Client: A leucine on one of the target's strands has binder side chains gathered around it from two strands and a helix. The target is baseplate assembly protein GpJ from Pseudomonadota, possibly just one domain.

Target sequence: MVENALNSENVRPVADRLTVRSAEIIPYRVEATIFLYPGPEAEPVMAAAKASLQKYIASQTRLGRDIRRSAIFAALHVEGVQRVELASPLADVVLNKTQAASCTQWSVTNGGTDE

Starting minibinder: GKLTAYNNGGSNHYYEFLFLDPETGRALLAELYSDIPEDESEELRTFEVEAEIDGREHEFTIEATSLSELMEKLTAKLNEIAAELDQ

In silico complex, binder last:
């Protein structure tokens, strides 16, 4: 369970090492238009889509976490959404271990209703 | 701005943390090799830290008895350094 200071502290792992280095930030933007099915209120649908997108953006703020257009489509396609048009990003943002994506701006526009 | 730490993953006795400040765009990768307990404390450990920030080298030490305490102190120290560099 617990080892006392008299024994364990005198034999420390050689690998007790902590280093910090600058990482590269790759900026991206999300520009989307969503089209809604006809219905009584657009505001709850728009709010849900925006909240879902924000969760995705937050979840991808990690080193090596790609930004995928397909995942953005999936995030925005909440109940009540007929279709999504994604103007940005134009391509997936693919990252290596030393890179992190940062969303500098996002917008989700109501494109109107469509059958 | 303020650097906030995110656990980026790891393996046995190895941790990666991303420190990110969305206001300044500063990002730092911290790599830790240690068997320090996450929350239970058995012994005081001293970590000699080598940090490169904005092309500048910094060396300092942190004393902690747990990973939680280590990360709290590291976060505070990195924010202190970043604030000095931004002046």
């Amino acid at each position: 369970m617990v080892e006392n200071a008299l024994n364990s502290e005198n034999v420390r792992p050689v690998a007790d090492r902590l280093t910090v280095r600058s990482a590269e930030i790759i900026p991206y933007r999300v520009e989307a238009t969503i089209f809604l099915y006809p219905g009584p209120e657009a505001e709850p649908v728009m709010a849900a889509a925006k909240a879902s997108l924000q969760k995705y953006i937050a979840s991808q703020t990690r080193l090596g976490r790609d930004i995928r257009r397909s995942a953005i489509f999936a995030a925005l396609h909440v109940e009540g959404v007929q279709r999504v048009e994604l103007a940005s990003p134009l391509a997936d943002v693919v990252l290596n271990k030393t890179q992190a994506a940062s969303c500098t701006q996002w917008s989700v526009t109501n494109g109107g209703t469509d059958e | 701005g303020k650097l906030t730490a995110y656990n980026n993953g790891g393996s046995n006795h190895y941790y990666e943390f991303l420190f990110l400040d969305p206001e300044t765009g500063r990002a730092l990768l911290a790599e830790l090799y240690s068997d320090i307990p996450e929350d239970e404390s058995e012994e005081l450990r001293t970590f000699e830290v080598e940090a490169e920030i904005d092309g500048r080298e910094h060396e300092f030490t942190i004393e902690a008895t747990s990973l939680s305490e280590l990360m709290e102190k590291l976060t505070a120290k990195l924010n202190e350094i970043a604030a000095e560099l931004d002046q």

Consultant: That is target Leu18. Bear in mind that every structure and binding effect here is computed, with nothing measured at the bench.

Client: Binder Leu74, in the helix, rests against that leucine. Does Leu74Asp help or hurt?

Consultant: Neither, by prediction. Aspartate still meets target Leu18, while binder Asp54 loses a hydrogen bond to target Ser22. The contacts don't explain this tolerance. The parent sequence, meaning the best design so far, stays.

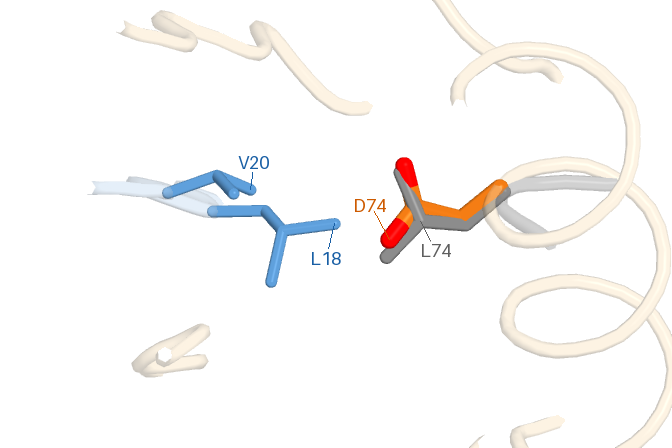
Leu74Asp near target Leu18 and Val20, with the old side chain gray, the new one orange and target residues blue. Dashes in these pictures mark polar contacts in a single prediction; some don't hold up in repeat predictions, and the text doesn't count them.

Client: Binder Ile53, on strand 4, grazes target Ser22. Does Ile53Thr make it bind better?

Consultant: No, predicted binding stays about the same. Threonine also just brushes Ser22, so there is probably little at stake.

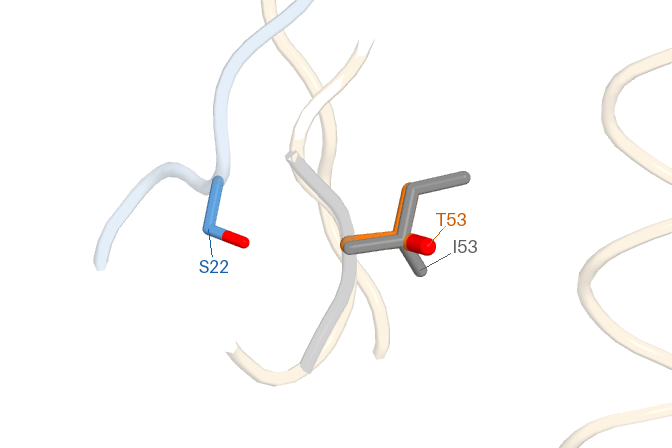
Ile53Thr beside target Ser22.

Client: Binder Leu20, on strand 2, touches target Ile25. Imagine a version differing only by Leu20Tyr. How would its affinity compare?

Consultant: Much higher predicted affinity, making this the parent sequence. Tyrosine keeps Ile25 and reaches target Ser102, with both packing and a hydrogen bond. The larger ring probably covers surface that leucine cannot.

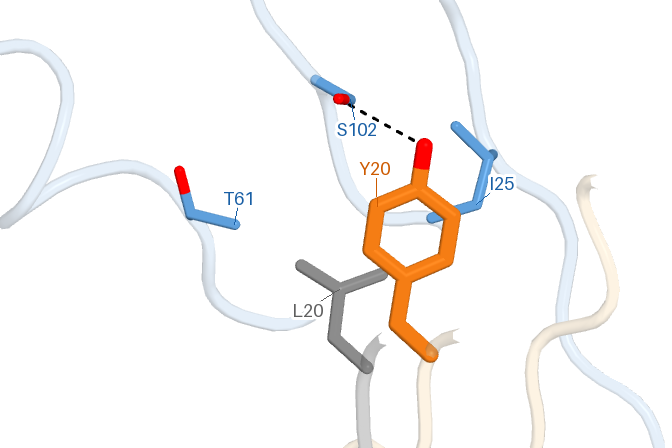
Leu20Tyr with target Ile25, Thr61 and Ser102.

Client: Binder Glu31, on strand 3, pairs backbones with target Thr19, and binder Phe47, on strand 4, lies against target Asp16. Summarise the consequence of Glu31Asn with Phe47Gln.

Consultant: Reduced binding in the model. Asn31 adds a hydrogen bond to Thr19, but Gln47 has no lasting contact, the binder shifts, and its Tyr20 leaves target Ser102. Losing a hydrophobic side chain may be responsible, though neither swap is isolated.

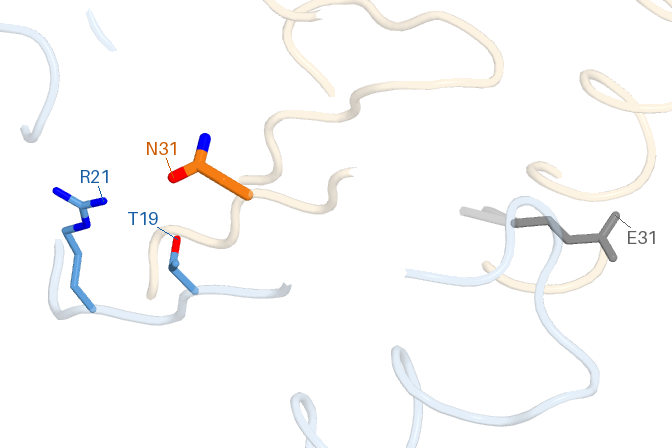
Glu31Asn with target Thr19 and Arg21.

Client: Binder Ala27, on strand 3, pairs backbones with target Ala23 and nestles against it and Ile25. Binder Glu48 skims target Leu18. Tell me whether Ala27Glu with Glu48Asp affects binding.

Consultant: It seems to: predicted binding weakens sharply. The binder can no longer be placed reliably, so there are no new contacts to read. Glutamate may not fit where alanine sits.

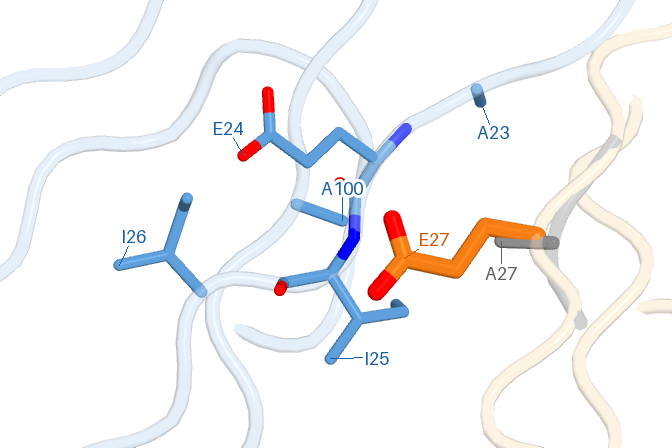
Ala27Glu overlaid on the earlier pose, near target Ala23, Glu24 and Ile25.

Client: Back to binder Glu31 and Phe47, which meet target Thr19 and Asp16. Characterise the outcome of Glu31Gln with Phe47Tyr.

Consultant: Essentially unchanged binding, as computed. Both contacts survive, plausibly because backbone pairing needs no charge and tyrosine retains the ring.

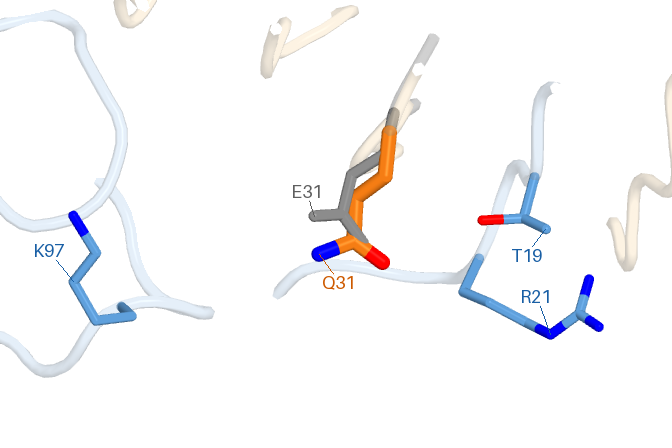
Glu31Gln with target Thr19, Arg21 and Lys97.

Client: Binder Asn8, on strand 1, touches target loop residues Arg62 and Leu63 and hydrogen-bonds to the latter's backbone. Does Asn8Val help or hurt?

Consultant: It hurts predicted binding badly. Valine touches both residues, but its side chain cannot make that hydrogen bond, which likely anchors the loop. Elsewhere, binder Tyr33 loses its backbone pairing with target Arg17.

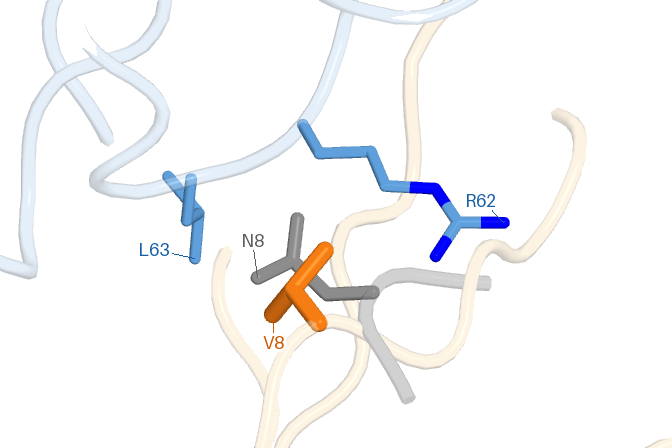
Asn8Val with target Arg62 and Leu63.

Client: In the parent sequence, Tyr33 pairs with and leans on target Arg17, and binder Val49 touches target Leu18. Does Tyr33Trp with Val49Phe bind better?

Consultant: No, it is predicted to bind worse. Both keep their contacts and Phe49 adds target Val20, yet binder Asn7 and Asn8 lose their hydrogen bonds to the target loop. The added bulk may disturb the fit at a distance.

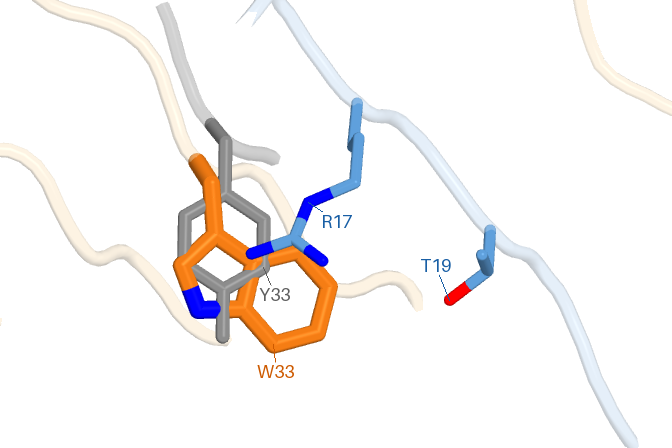
Tyr33Trp with target Arg17 and Thr19.

Client: Binder Asn7 hydrogen-bonds through its backbone to target Arg62, and binder Tyr20 spans target Ile25 and Ser102. How would affinity compare after Asn7Asp and Tyr20Leu?

Consultant: Lower than the parent sequence's, by prediction. Asp7 hardly reaches Arg62, and Leu20 keeps only Ile25. Removing the ring is the likelier cause, given its earlier benefit alone.

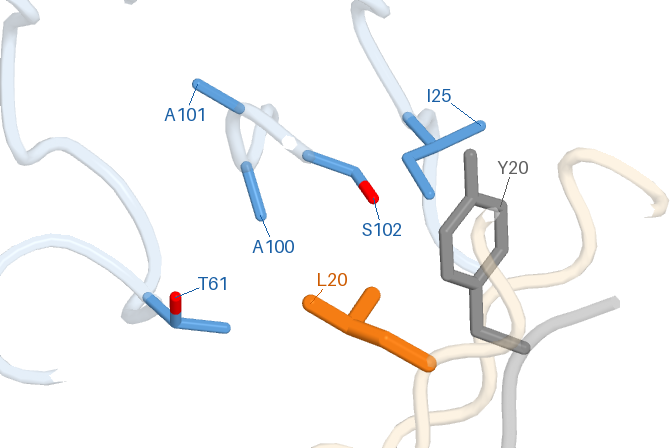
Tyr20Leu with target Ile25, Thr61 and Ser102.

Client: Now take Ala27Glu alone, where the binder's alanine sits against target Ala23 and Ile25. What is the consequence?

Consultant: Greatly reduced predicted binding, again with no dependable placement. This swap is enough without Glu48Asp. A long, charged side chain probably crowds a snug spot and disrupts the strand pairing.

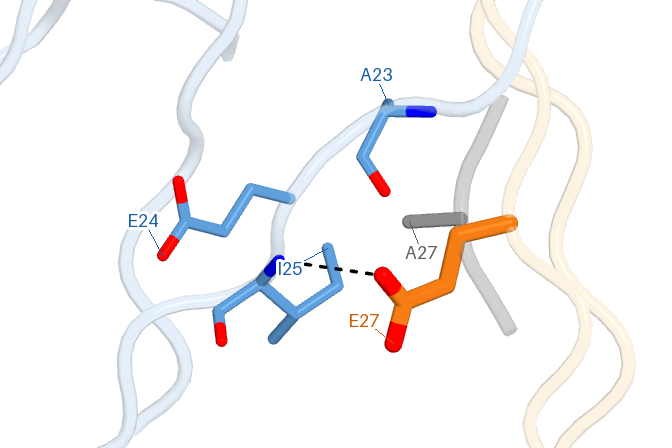
Ala27Glu with target Ala23, Glu24 and Ile25.

Client: Binder Asn7 bonds to target Arg62, and binder Phe47 touches target Asp16. Does Asn7Asp with Phe47Ile affect binding?

Consultant: It seems to: modelled binding improves, and both swaps enter the parent sequence. Asp7 keeps the backbone bond, Ile47 touches target Leu18 as well as Asp16, and binder Tyr6 gains target Arg62. Extra hydrophobic packing or a negative charge near arginine could contribute; this trial cannot separate them.

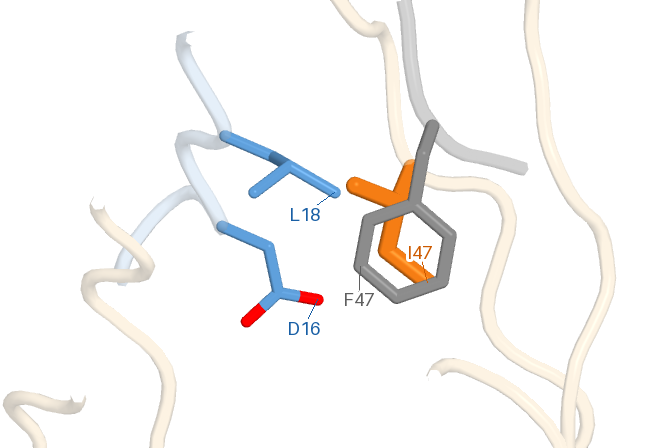
Phe47Ile with target Asp16 and Leu18.

Client: So binder Tyr6 meets target Arg62, and binder Ile47 meets target Asp16 and Leu18. Characterise Tyr6Gln with Ile47Lys.

Consultant: Severely impaired binding is predicted. Gln6 only skims target Thr61 and Arg62. Lys47 forms a salt bridge with Asp16 but leaves Leu18. The new charge pair apparently cannot repay the packing lost at both positions.

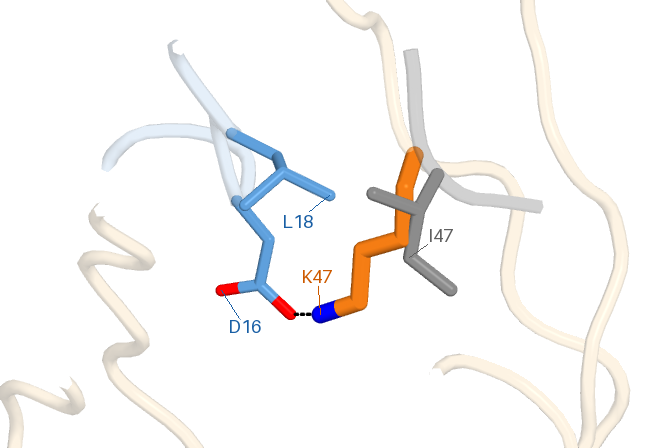
Ile47Lys with target Asp16 and Leu18.

Client: Binder Glu42 sits in a loop without a persistent target contact. Does Glu42Asp help or hurt?

Consultant: Neither, in the model. Aspartate finds no partner either, so shortening this side chain probably matters little.

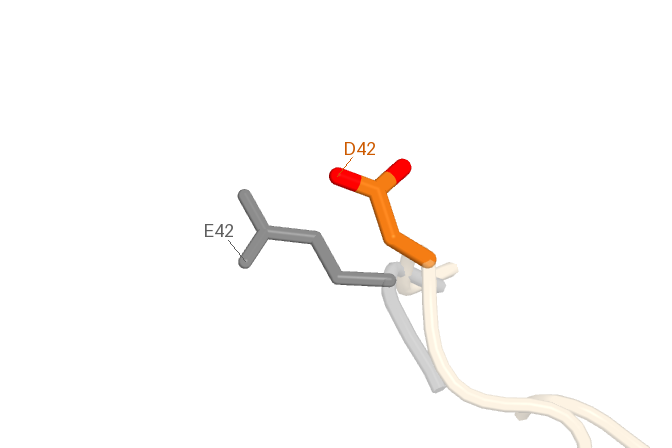
Glu42Asp, with no target residue close enough to draw.

Client: Binder Glu16, on strand 2, forms a salt bridge with target Lys97, while binder Tyr20 touches target Ile25 and hydrogen-bonds to Ser102. Does Glu16Asp with Tyr20Phe improve binding?

Consultant: No, computed binding stays about level, so neither is kept. The salt bridge survives, and phenylalanine covers both target residues without the hydrogen bond. That suggests the ring matters more than its hydroxyl.

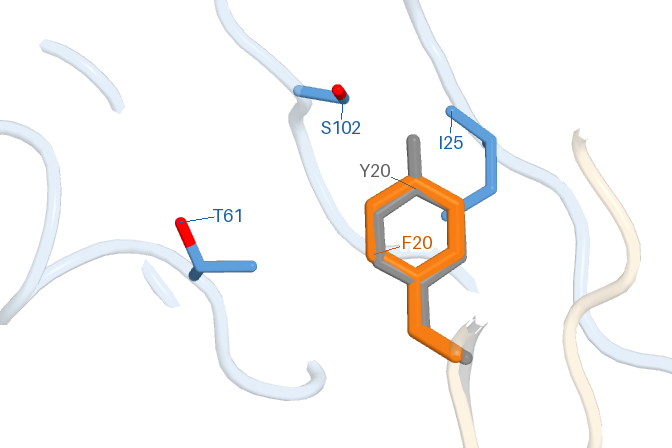
Tyr20Phe with target Ile25, Thr61 and Ser102.

Client: On binder strand 4, Glu48 grazes target Leu18, and Glu50 pairs backbones with target Leu18 and Val20. Imagine Glu48Val with Glu50Met. How would affinity compare?

Consultant: Comparable affinity is expected. The contacts persist, presumably because the backbone does the work here.

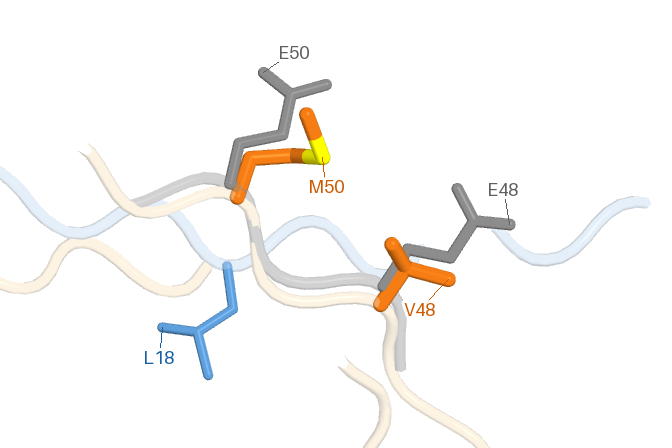
Glu50Met and Glu48Val near target Leu18.

Client: On binder strand 3, Leu29 pairs with target Arg21 and touches it and Leu63. Binder Tyr33 pairs with and rests on target Arg17. Summarise Leu29Met with Tyr33Glu.

Consultant: Enhanced predicted binding, and both join the parent sequence. The backbone pairings hold. Met29 keeps Leu63 and trades packing against Arg21 for target Thr98, while Glu33 gives up packing against Arg17. Methionine's reach may help, as may glutamate's charge near arginine, though no salt bridge appears and neither swap is tried alone.

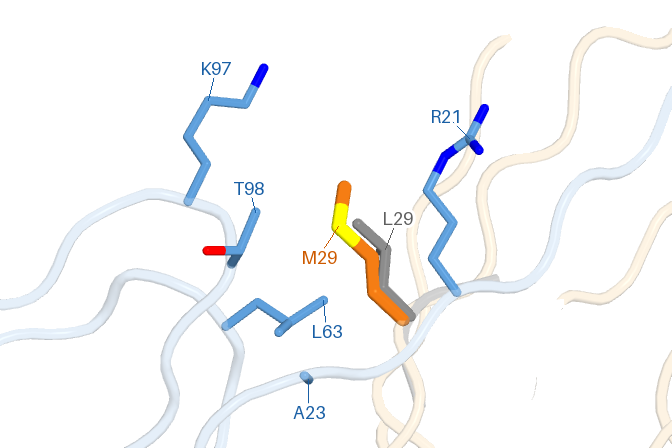
Leu29Met with target Arg21, Leu63 and Thr98.

Client: Binder Ile47 touches target Asp16 and Leu18, and binder Glu52 pairs backbones with target Val20. Tell me whether Ile47Lys with Glu52Ile matters.

Consultant: It seems to: predicted binding weakens. Neither new residue holds a stable contact, and binder Arg45 loses its salt bridge to target Asp16. Together the swaps appear to loosen strand 4.

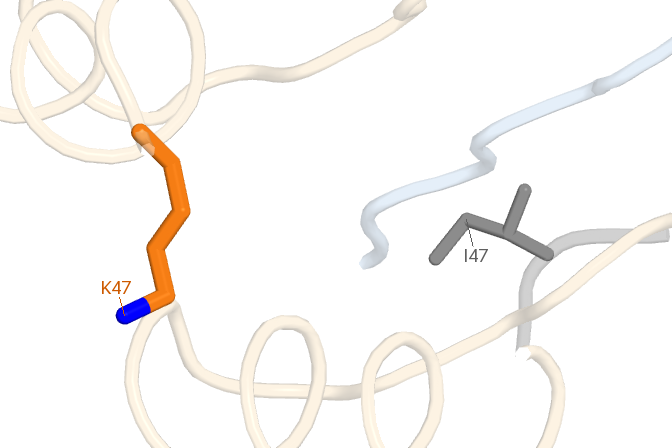
Ile47Lys, with no target residue near enough to show.

Client: Binder Asn8 touches target Arg62 and bonds to Leu63's backbone, while binder Glu50 pairs with target Leu18 and Val20. Characterise Asn8Val with Glu50Gly.

Consultant: Strongly impaired binding, as modelled. Val8 touches Leu63 and makes a backbone bond to Arg62, but the bond to Leu63 is gone. Gly50 keeps its pairing. Asn8Val is very damaging alone and could explain this, leaving glycine's share unclear.

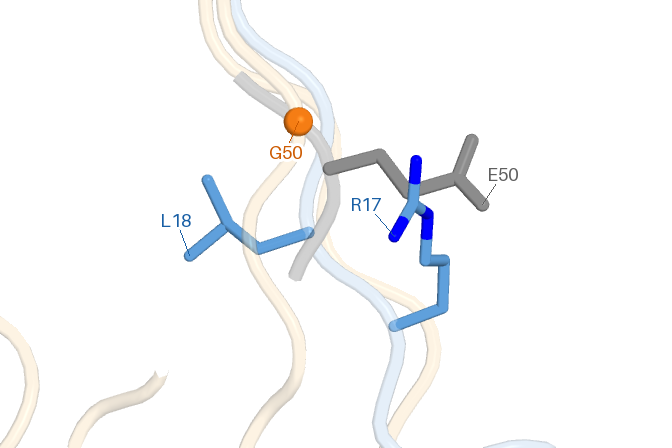
Glu50Gly with target Arg17 and Leu18.

Client: Which design comes out best overall?

Consultant: The one carrying Asn7Asp, Leu20Tyr, Leu29Met, Tyr33Glu and Phe47Ile. It is predicted to bind far better than the start, with a confidently modelled interface.

Final sequence: GKLTAYDNGGSNHYYEFLFYDPETGRALMAELESDIPEDESEELRTIEVEAEIDGREHEFTIEATSLSELMEKLTAKLNEIAAELDQ

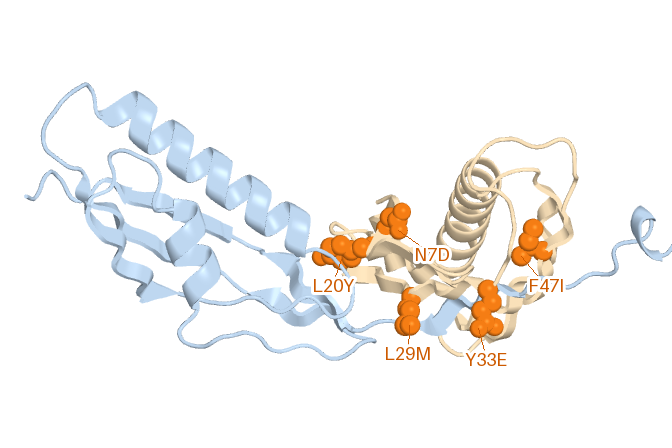
The final complex, with the target pale blue, the binder pale orange and side chains that differ from the start as orange spheres.

Client: What does this target want from a binder?

Consultant: The predictions favor backbone pairing along target Arg17 to Ala23, supplied by binder strands 3 and 4, with hydrophobic side chains around target Leu18 and Val20. On the binder, they favor an aromatic ring at 20 to span target Ile25 and Ser102, asparagine at 8 to bond with target Leu63's backbone, and a small alanine at 27. Binder Asp7 with Ile47, and Met29 with Glu33, are favored as pairs.

Binder positions 42, 53 and 74 tolerate the swaps tried, as do 48 and 50 with valine and methionine. The predictions argue against glutamate at 27 and valine at 8. Less certainly, since these swaps come with others, they disfavor glutamine or lysine at 47 and extra bulk at 33 and 49 together.